# Side-chain edits to a minibinder against a cupin domain

The target is a cupin type-2 domain-containing protein from Bacillota.

Target sequence: MSEMKHLKKEDLSLEHKEGTSDYEYYKRSFLPRGYAEQCIVNIYEIPPQKSAYPYHYHHKNEEVFYIIKGQGILKTPDGTREVSTGDLLYFPANEKGAHQLINTSLTEMLIYIDFDTYHDIDIAIYPESKKIGVWGKDINRLYKLNDYVDYYDDEI

Starting minibinder: SDEERAEADRNRRAIQILRLYAEEMRSLARDGASSEERRRLRNRIRSRIRDIAKFNLTPEQREYAREVLREVDEDEAETEAE

Structure prediction before any mutation:
């Protein structure tokens, strides 16, 4: 059972994830996946020229970012746009919500809070790398988007 | 070395981000953005190019930065004609 939480950002553990040379983040998990019933809330710190996640959108989870400090470029279906301290960003759970946030500073961290709705089943689409992520109770997998089979293949 | 690999990665990424700025500039022109907004982006691109010019870029990377600078000059000329 989840309970009320009141703490300072500095009280949260700082987790580090290193993907490729272009993907890296530090994360403070306030309301991690599975803690709250309807939301996920984390604070991200992105090193110079990096992104936390590739260009993607969800079918169920909506996302809201608030830029606490720094500058970046946001990739969207309509092109790129600059973002900076104080900006609010909303990503609907459909292809119009596709996004990637990139820290454009050569020297400074980009810090933002990420508020997502939480659903126990969700699909993420990665249009640039042509992948599909399936997230649920018994499955958390990425697949190639164009690698599909016929309904009756391998049956009986 | 690790230092040489890190420098190359920084430079490659700096050029990738410059490409995104150039794409934004084209988007602003296409979408009819104000002359003021376009001018601000041009100034940001010029400033970024000055900063990365201090890096040990490859000849290809330097040529790309020069190409973007030409696009900035063309954007400026276009907005001054209006």
């Amino acid at each position: 059972m989840s309970e009320m939480k009141h703490l300072k950002k500095e009280d949260l553990s700082l987790e580090h994830k290193e993907g490729t040379s272009d993907y890296e983040y530090y994360k403070r998990s306030f309301l991690p996946r599975g803690y709250a019933e309807q939301c996920i809330v984390n604070i991200y710190e992105i090193p110079p020229q990096k992104s936390a996640y590739p260009y993607h959108y969800h079918h169920k989870n909506e996302e809201v970012f608030y830029i606490i400090k720094g500058q970046g470029i946001l990739k969207t279906p309509d092109g790129t746009r600059e973002v900076s301290t104080g900006d609010l960003l909303y990503f609907p759970a459909n292809e119009k919500g596709a996004h990637q946030l990139i820290n454009t500073s050569l020297t400074e961290m980009l810090i933002y809070i990420d508020f997502d709705t939480y659903h126990d089943i969700d699909i993420a689409i990665y249009p640039e790398s042509k992948k599909i992520g399936v997230w649920g109770k018994d499955i958390n997998r990425l697949y190639k988007l164009n690698d599909y089979v016929d309904y009756y293949d391998d049956e009986i | 070395s690790d230092e040489e690999r890190a420098e190359a990665d920084r430079n490659r990424r700096a050029i990738q981000i410059l490409r995104l700025y150039a794409e934004e500039m084209r988007s602003l022109a296409r979408d009819g953005a104000s002359s003021e907004e376009r001018r601000r982006l041009r100034n940001r691109i010029r400033s970024r190019i000055r900063d990365i010019a201090k890096f040990n870029l490859t000849p290809e990377q330097r040529e790309y930065a020069r190409e973007v600078l030409r696009e900035v000059d063309e954007d400026e000329a276009e907005t001054e004609a209006e």

All structures and changes in binding described here are computed predictions, and none has been measured.

## 1. A14S, E24Y and R44V

The candidate carrying A14S, E24Y and R44V scores above the starting binder and becomes the working design. On binder helix 1, S14 adds a hydrogen bond to the target's Q49. E24 hydrogen-bonds to the backbone of target E82 but brings like charges together, whereas the neutral Y24 lies along the target's T80, R81 and E82. On helix 2, V44 gives up a salt bridge to E82. Relief of repulsion and the new hydrogen bond may outweigh what is lost, though no edit is isolated.

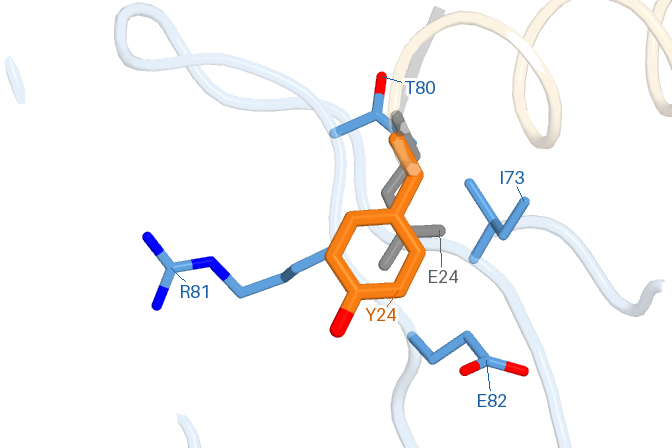
E24Y beside target I73, T80, R81 and E82, with the old side chain gray, the new one orange and target residues blue. Only one of the repeated predictions is pictured each time, with dashes for its possible hydrogen bonds; the description keeps to bonds found in a majority of the models.

## 2. R10P, L20E and S27A

With R10P, L20E and S27A, predicted affinity falls sharply, and the edits are dropped. The candidate cannot be placed reliably on the target. In the working design, L20 rests against target I73 and K75, and a carboxylate probably suits this largely nonpolar contact poorly. Proline at position 10 may also disrupt helix 1.

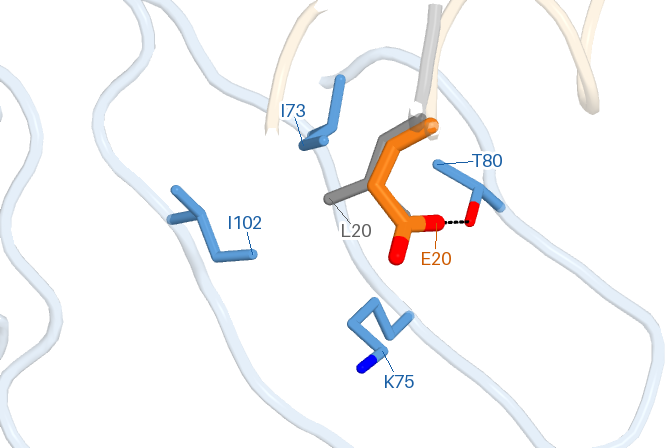
L20E with target I73, K75, T80 and I102.

## 3. L20K, E23H and L41H

L20K, E23H and L41H bring a large predicted loss, so the working design stands. Again the binding geometry is uncertain. Before editing, E23 and L41 only graze the target's T80 and E82, respectively, which makes L20 the likeliest source of the loss. Both charges have now fared badly there, although always alongside other edits.

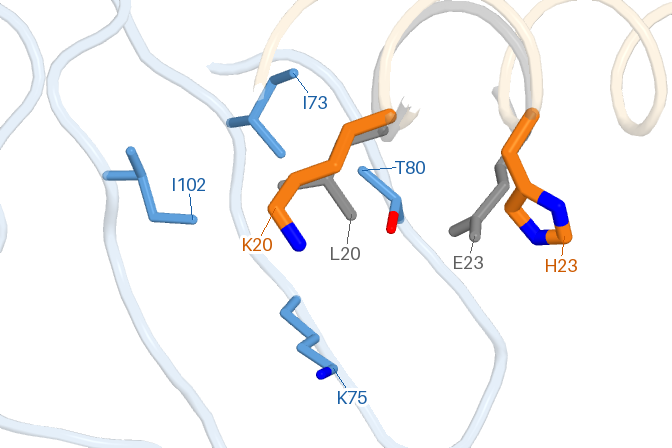
L20K and E23H with target I73, K75, T80 and I102.

## 4. S14Y, Y24D, S27Y and F55M

This candidate combines S14Y, Y24D, S27Y and F55M, scores far below the working design and is set aside. No dependable complex emerges, leaving only the old contacts as clues. Y24D would return a negative charge to the vicinity of target E82, S14Y replaces the small hydrogen-bonding partner of target Q49, and F55M takes a ring away from target L106.

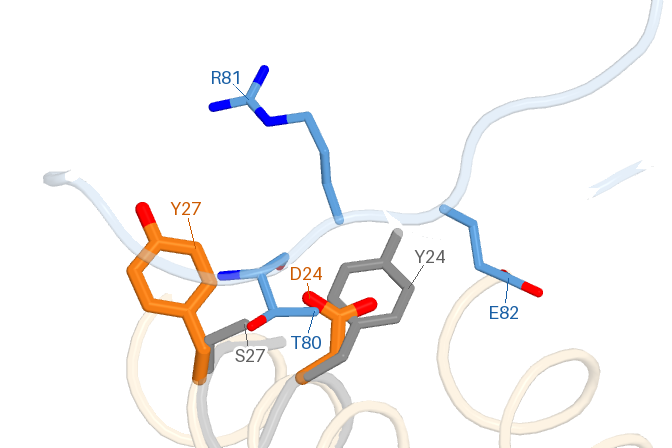
Y24D and S27Y near target T80, R81 and E82, with the candidate laid onto the working design's pose.

## 5. D9S, E23H, L41R and R48H

Together, D9S, E23H, L41R and R48H are computed to be strongly unfavorable and are not kept. S9 hydrogen-bonds to target S21, while H23 makes no lasting contact. R41 forms a salt bridge with target E82, but the binder's R40 loses its own. R48's hydrogen bonds to target Q49 and the T104 backbone give way to a faint histidine contact with target L106. That is the most visible change, but it need not be the cause.

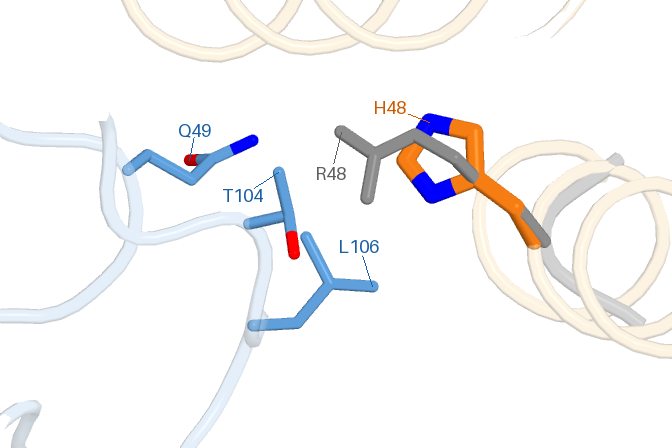
R48H with target Q49, T104 and L106.

## 6. D9N, Y21F and V44R

D9N, Y21F and V44R leave predicted affinity about level, and the working design is retained. N9 meets target S21 as aspartate does. F21 keeps the ring's contacts with target I73, E82 and T104 without the hydrogen bond to T104, suggesting that the hydroxyl is dispensable. R44 pairs with E82 as the binder's R40 lets go, so one salt bridge replaces another.

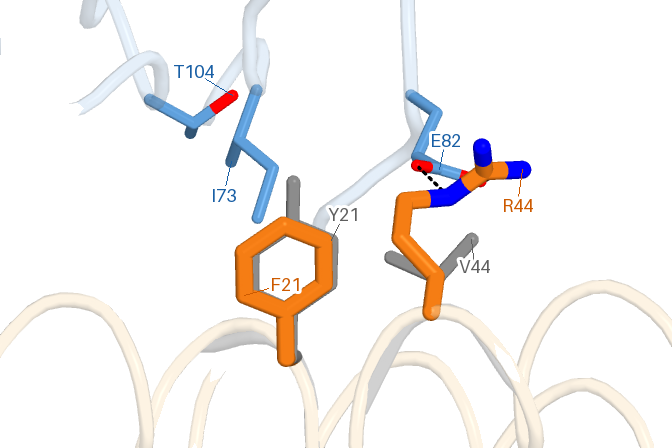
Y21F and V44R with target I73, E82 and T104.

## 7. R12Q, E23S, S27Y and R48L

A large predicted loss follows R12Q, E23S, S27Y and R48L, and none is carried forward. Q12 loses arginine's hydrogen bond to target S21 and its salt bridge to target D22. The binder's neighboring R13 also loses its bonds to D22 and the target's Q49 backbone. L48 trades hydrogen bonds for nonpolar contact with target L106, while positions 23 and 27 stay clear of the target. Release of the acidic D22 loop is a plausible explanation.

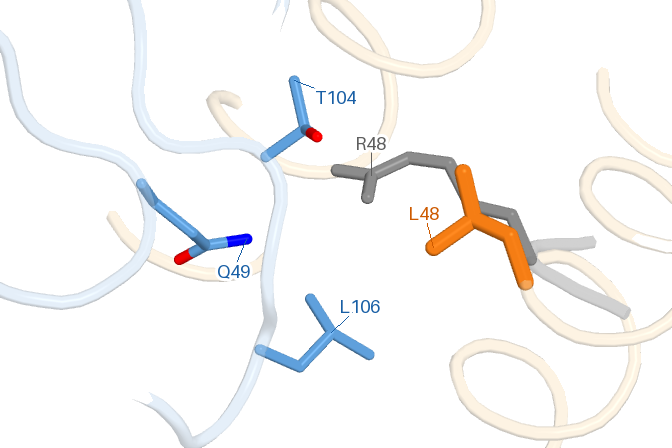
R48L with target Q49, T104 and L106.

## 8. D9E, R10F, R13P and Y21S

Under D9E, R10F, R13P and Y21S, predicted affinity falls steeply, and the candidate is discarded. Its position on the target is unresolved. In the working design, R13 links the target's D22, Q49 and S51; proline cannot reproduce those bonds and tends to break helices. Serine at position 21 would also remove most of the bulk covering target I73.

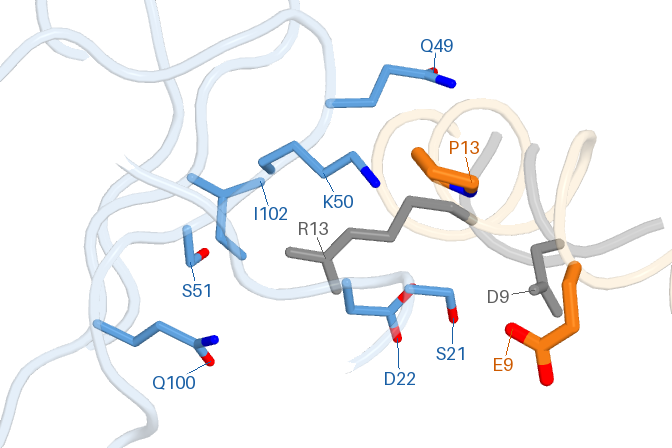
R13P and D9E near target S21, D22, Q49 and S51, with the candidate laid onto the working design's pose.

## 9. R12Y, I17L, L20V and I52V

The candidate with R12Y, I17L, L20V and I52V scores far below the working design, which stays in place. No trustworthy bound arrangement is found. R12Y removes a charge that pairs with target D22. The other edits preserve hydrophobicity but alter shape, which could matter where I17 fits against target Q49, I102 and T104, or where L20 reaches target I73 and K75.

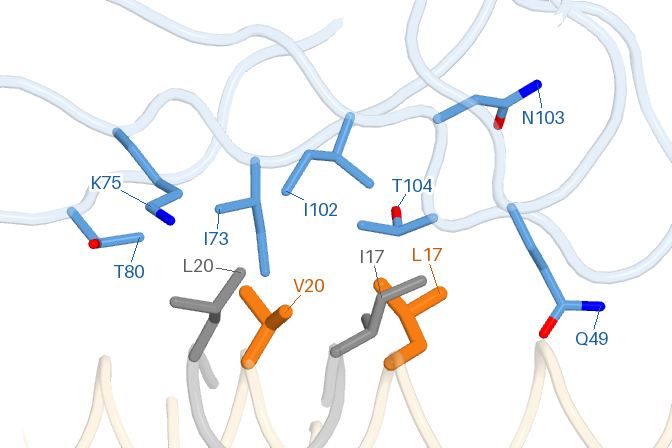
I17L and L20V with target residues including Q49, I73, K75, I102 and T104.

## 10. R13N, L20I, R40H and L41Y

R13N, L20I, R40H and L41Y are computed to be highly unfavorable and are left behind. The shorter N13 hydrogen-bonds to the target's S21 backbone but forfeits the bonds to D22, Q49 and S51. I20 still meets target I73 but not K75, H40 replaces a salt bridge to target E82 with a hydrogen bond, and Y41 only skims the surface. The binder's Y21 and Y24 also change contacts, so the loss may be spread across the interface.

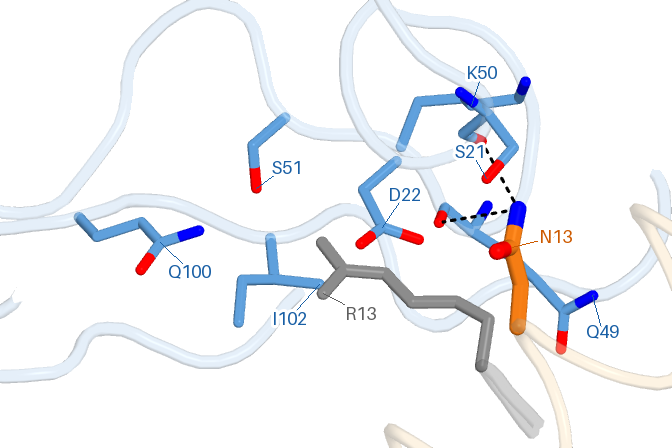
R13N with target residues including S21, D22, Q49 and S51.

## 11. D9N, R48Y, R50E and D51G

D9N, R48Y, R50E and D51G give a predicted gain, and all enter the working design. Y48 gives up arginine's hydrogen bonds and lies against target L106. G51 largely withdraws from that leucine, and the binder's I52 now settles against it. N9 keeps the contact with target S21, and E50 has no steady partner. A more hydrophobic setting for L106 may explain the gain. R48's hydrogen bonds are evidently replaceable, so their loss alone is a weak explanation for candidates 5 and 7.

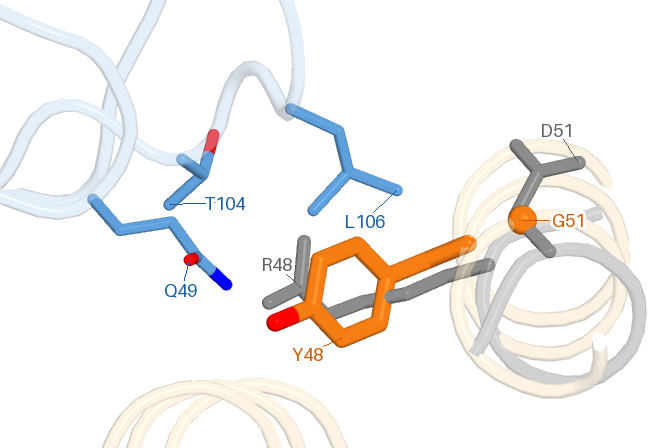
R48Y and D51G with target Q49, T104 and L106.

## 12. S34P, V44R and R70V

With S34P, V44R and R70V, the candidate scores about even with the working design and is not adopted. Binder positions 34, in a loop, and 70, on helix 3, do not engage the target. R44 gains a hydrogen bond to target Q71 and a salt bridge to target E82, but the binder's R40 again loses its bridge, perhaps canceling the benefit.

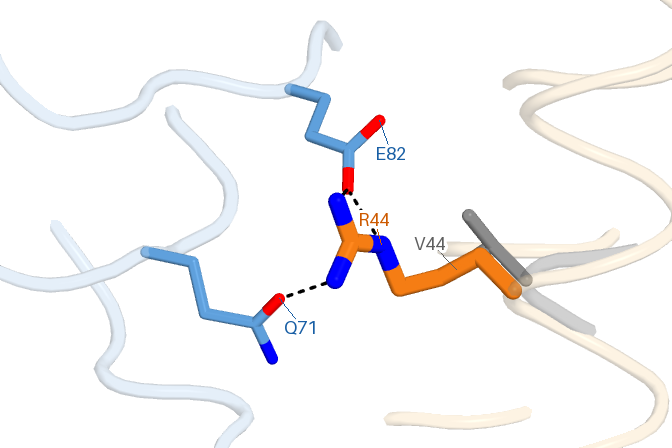
V44R with target Q71 and E82.

## 13. N9D, Y21F, D31N and V44R

N9D, Y21F, D31N and V44R produce no appreciable predicted change, and the working design remains. Either residue at position 9 contacts target S21, and position 31 lies outside the interface. F21 covers target I73 and T104 without a hydrogen bond, while R44 reaches target Q71 and E82. As in candidate 6, the effects are either small or offsetting.

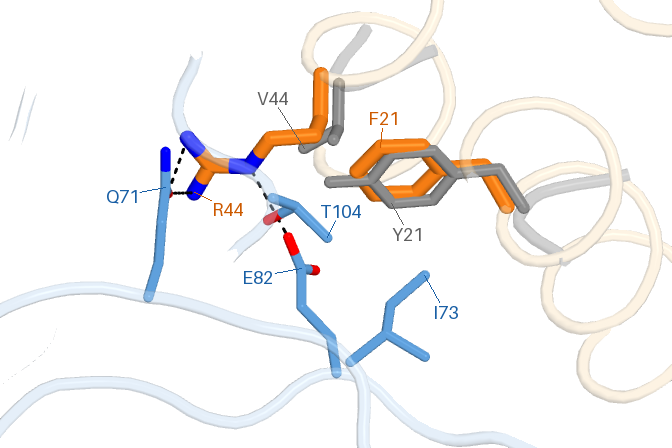
Y21F and V44R with target Q71, I73, E82 and T104.

## 14. Y21M, S34P, L41A and V44R

With Y21M, S34P, L41A and V44R, predicted affinity rises, making this the working design. M21 keeps contact with target I73 but leaves T104. A41, like leucine, only brushes target E82, and R44 bonds to target Q71 and takes over E82 from the binder's R40. Elsewhere, L20 regains a backbone hydrogen bond to target T80 and Y48 gains a hydrogen bond to target Q49, while Y24 leaves T80 and F55 leaves target L106.

Because S34P and V44R bring no gain in candidate 12, Y21M and L41A are the likelier contributors. Slimmer side chains may let the helices seat differently, but neither edit is tested alone.

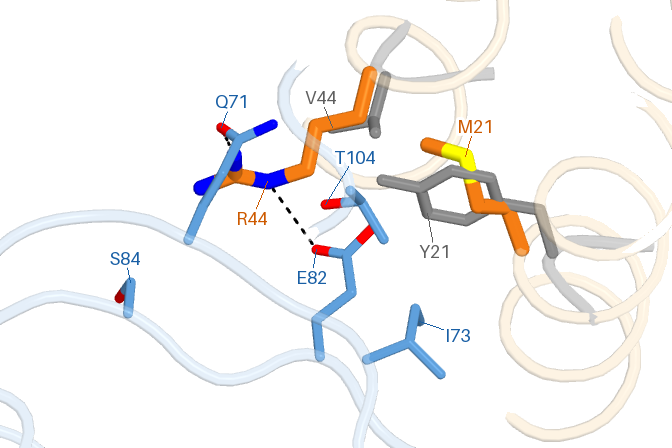
Y21M and V44R with target Q71, I73, E82, S84 and T104.

## 15. R12E, R13N, L20K and Y24H

R12E, R13N, L20K and Y24H cause a large predicted loss and are rejected. The modelled complex is too uncertain to interpret. The edits remove the arginines paired with target D22, put an acid in place of one, add charge at the contact with target I73 and shrink the ring over target R81 and E82. Any of these could contribute.

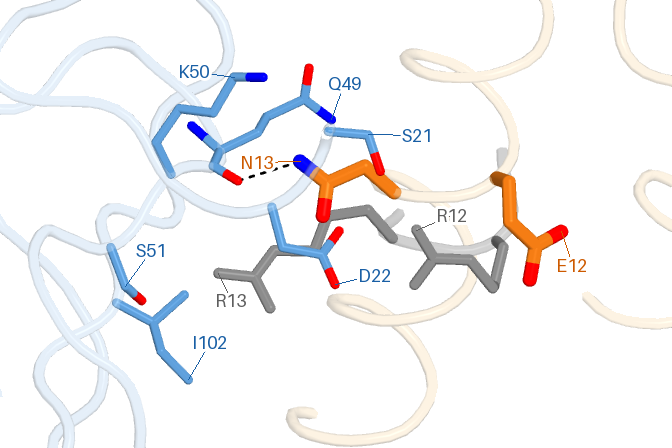
R13N and R12E with target residues including S21, D22, Q49 and S51.

## 16. Q16E, A22L, E60A and A65I

Q16E, A22L, E60A and A65I are computed to be roughly neutral, leaving the working design unchanged. E16 places a like charge near target D22, and the other edited residues have no steady target contact. The binder's M21 and Y24 pick up contacts with target T104 and T80, respectively. The repulsion may be weak or compensated; the contacts do not say which.

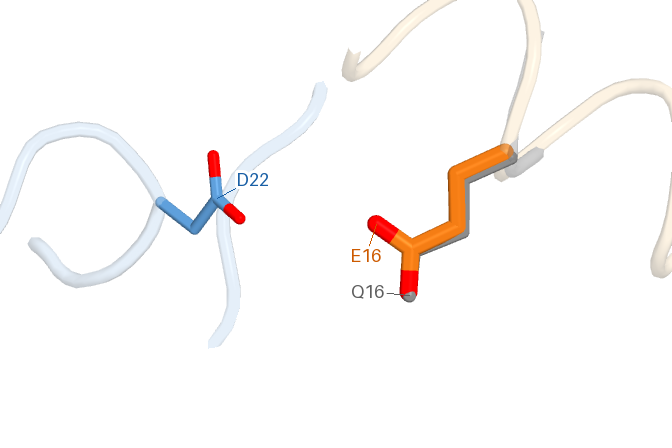
Q16E with target D22.

## The final design and the target's preferences

Candidate 14 is the best overall, scoring far above the start with a confidently predicted interface. It carries D9N, A14S, Y21M, E24Y, S34P, L41A, R48Y, R50E and D51G, with the original R44 restored.

Final sequence: SDEERAEANRNRRSIQILRLMAEYMRSLARDGAPSEERRRARNRIRSYIEGIAKFNLTPEQREYAREVLREVDEDEAETEAE

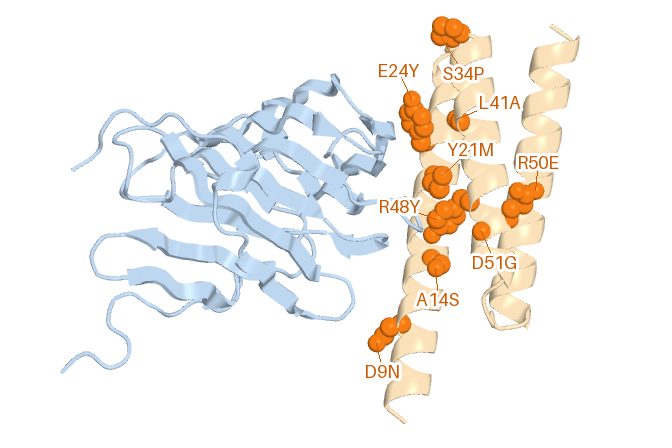
The final complex, with the target pale blue, the binder pale orange and side chains that differ from the start as orange spheres.

The predictions favor a first helix with a polar stretch followed by a hydrophobic one. Arginines at binder positions 12 and 13 pair with target D22 and hydrogen-bond to the target's S21, Q49 and S51, supported by a small polar S14. Binder I17, L20 and M21 cover the surface around target I73 and I102, and a neutral aromatic Y24 lies over target R81 and E82.

On helix 2, the predictions favor an arginine facing target E82, from position 40 or 44, with no sign that the two add up. They also favor aromatic and aliphatic side chains, Y48 and I52, against target L106. Position 9 accepts aspartate or asparagine.

The changes to avoid are inferred from combined edits. Large predicted losses accompany every replacement of R12, R13 or L20 tried, including conservative ones at position 20, as well as prolines within helix 1 and an aspartate at position 24.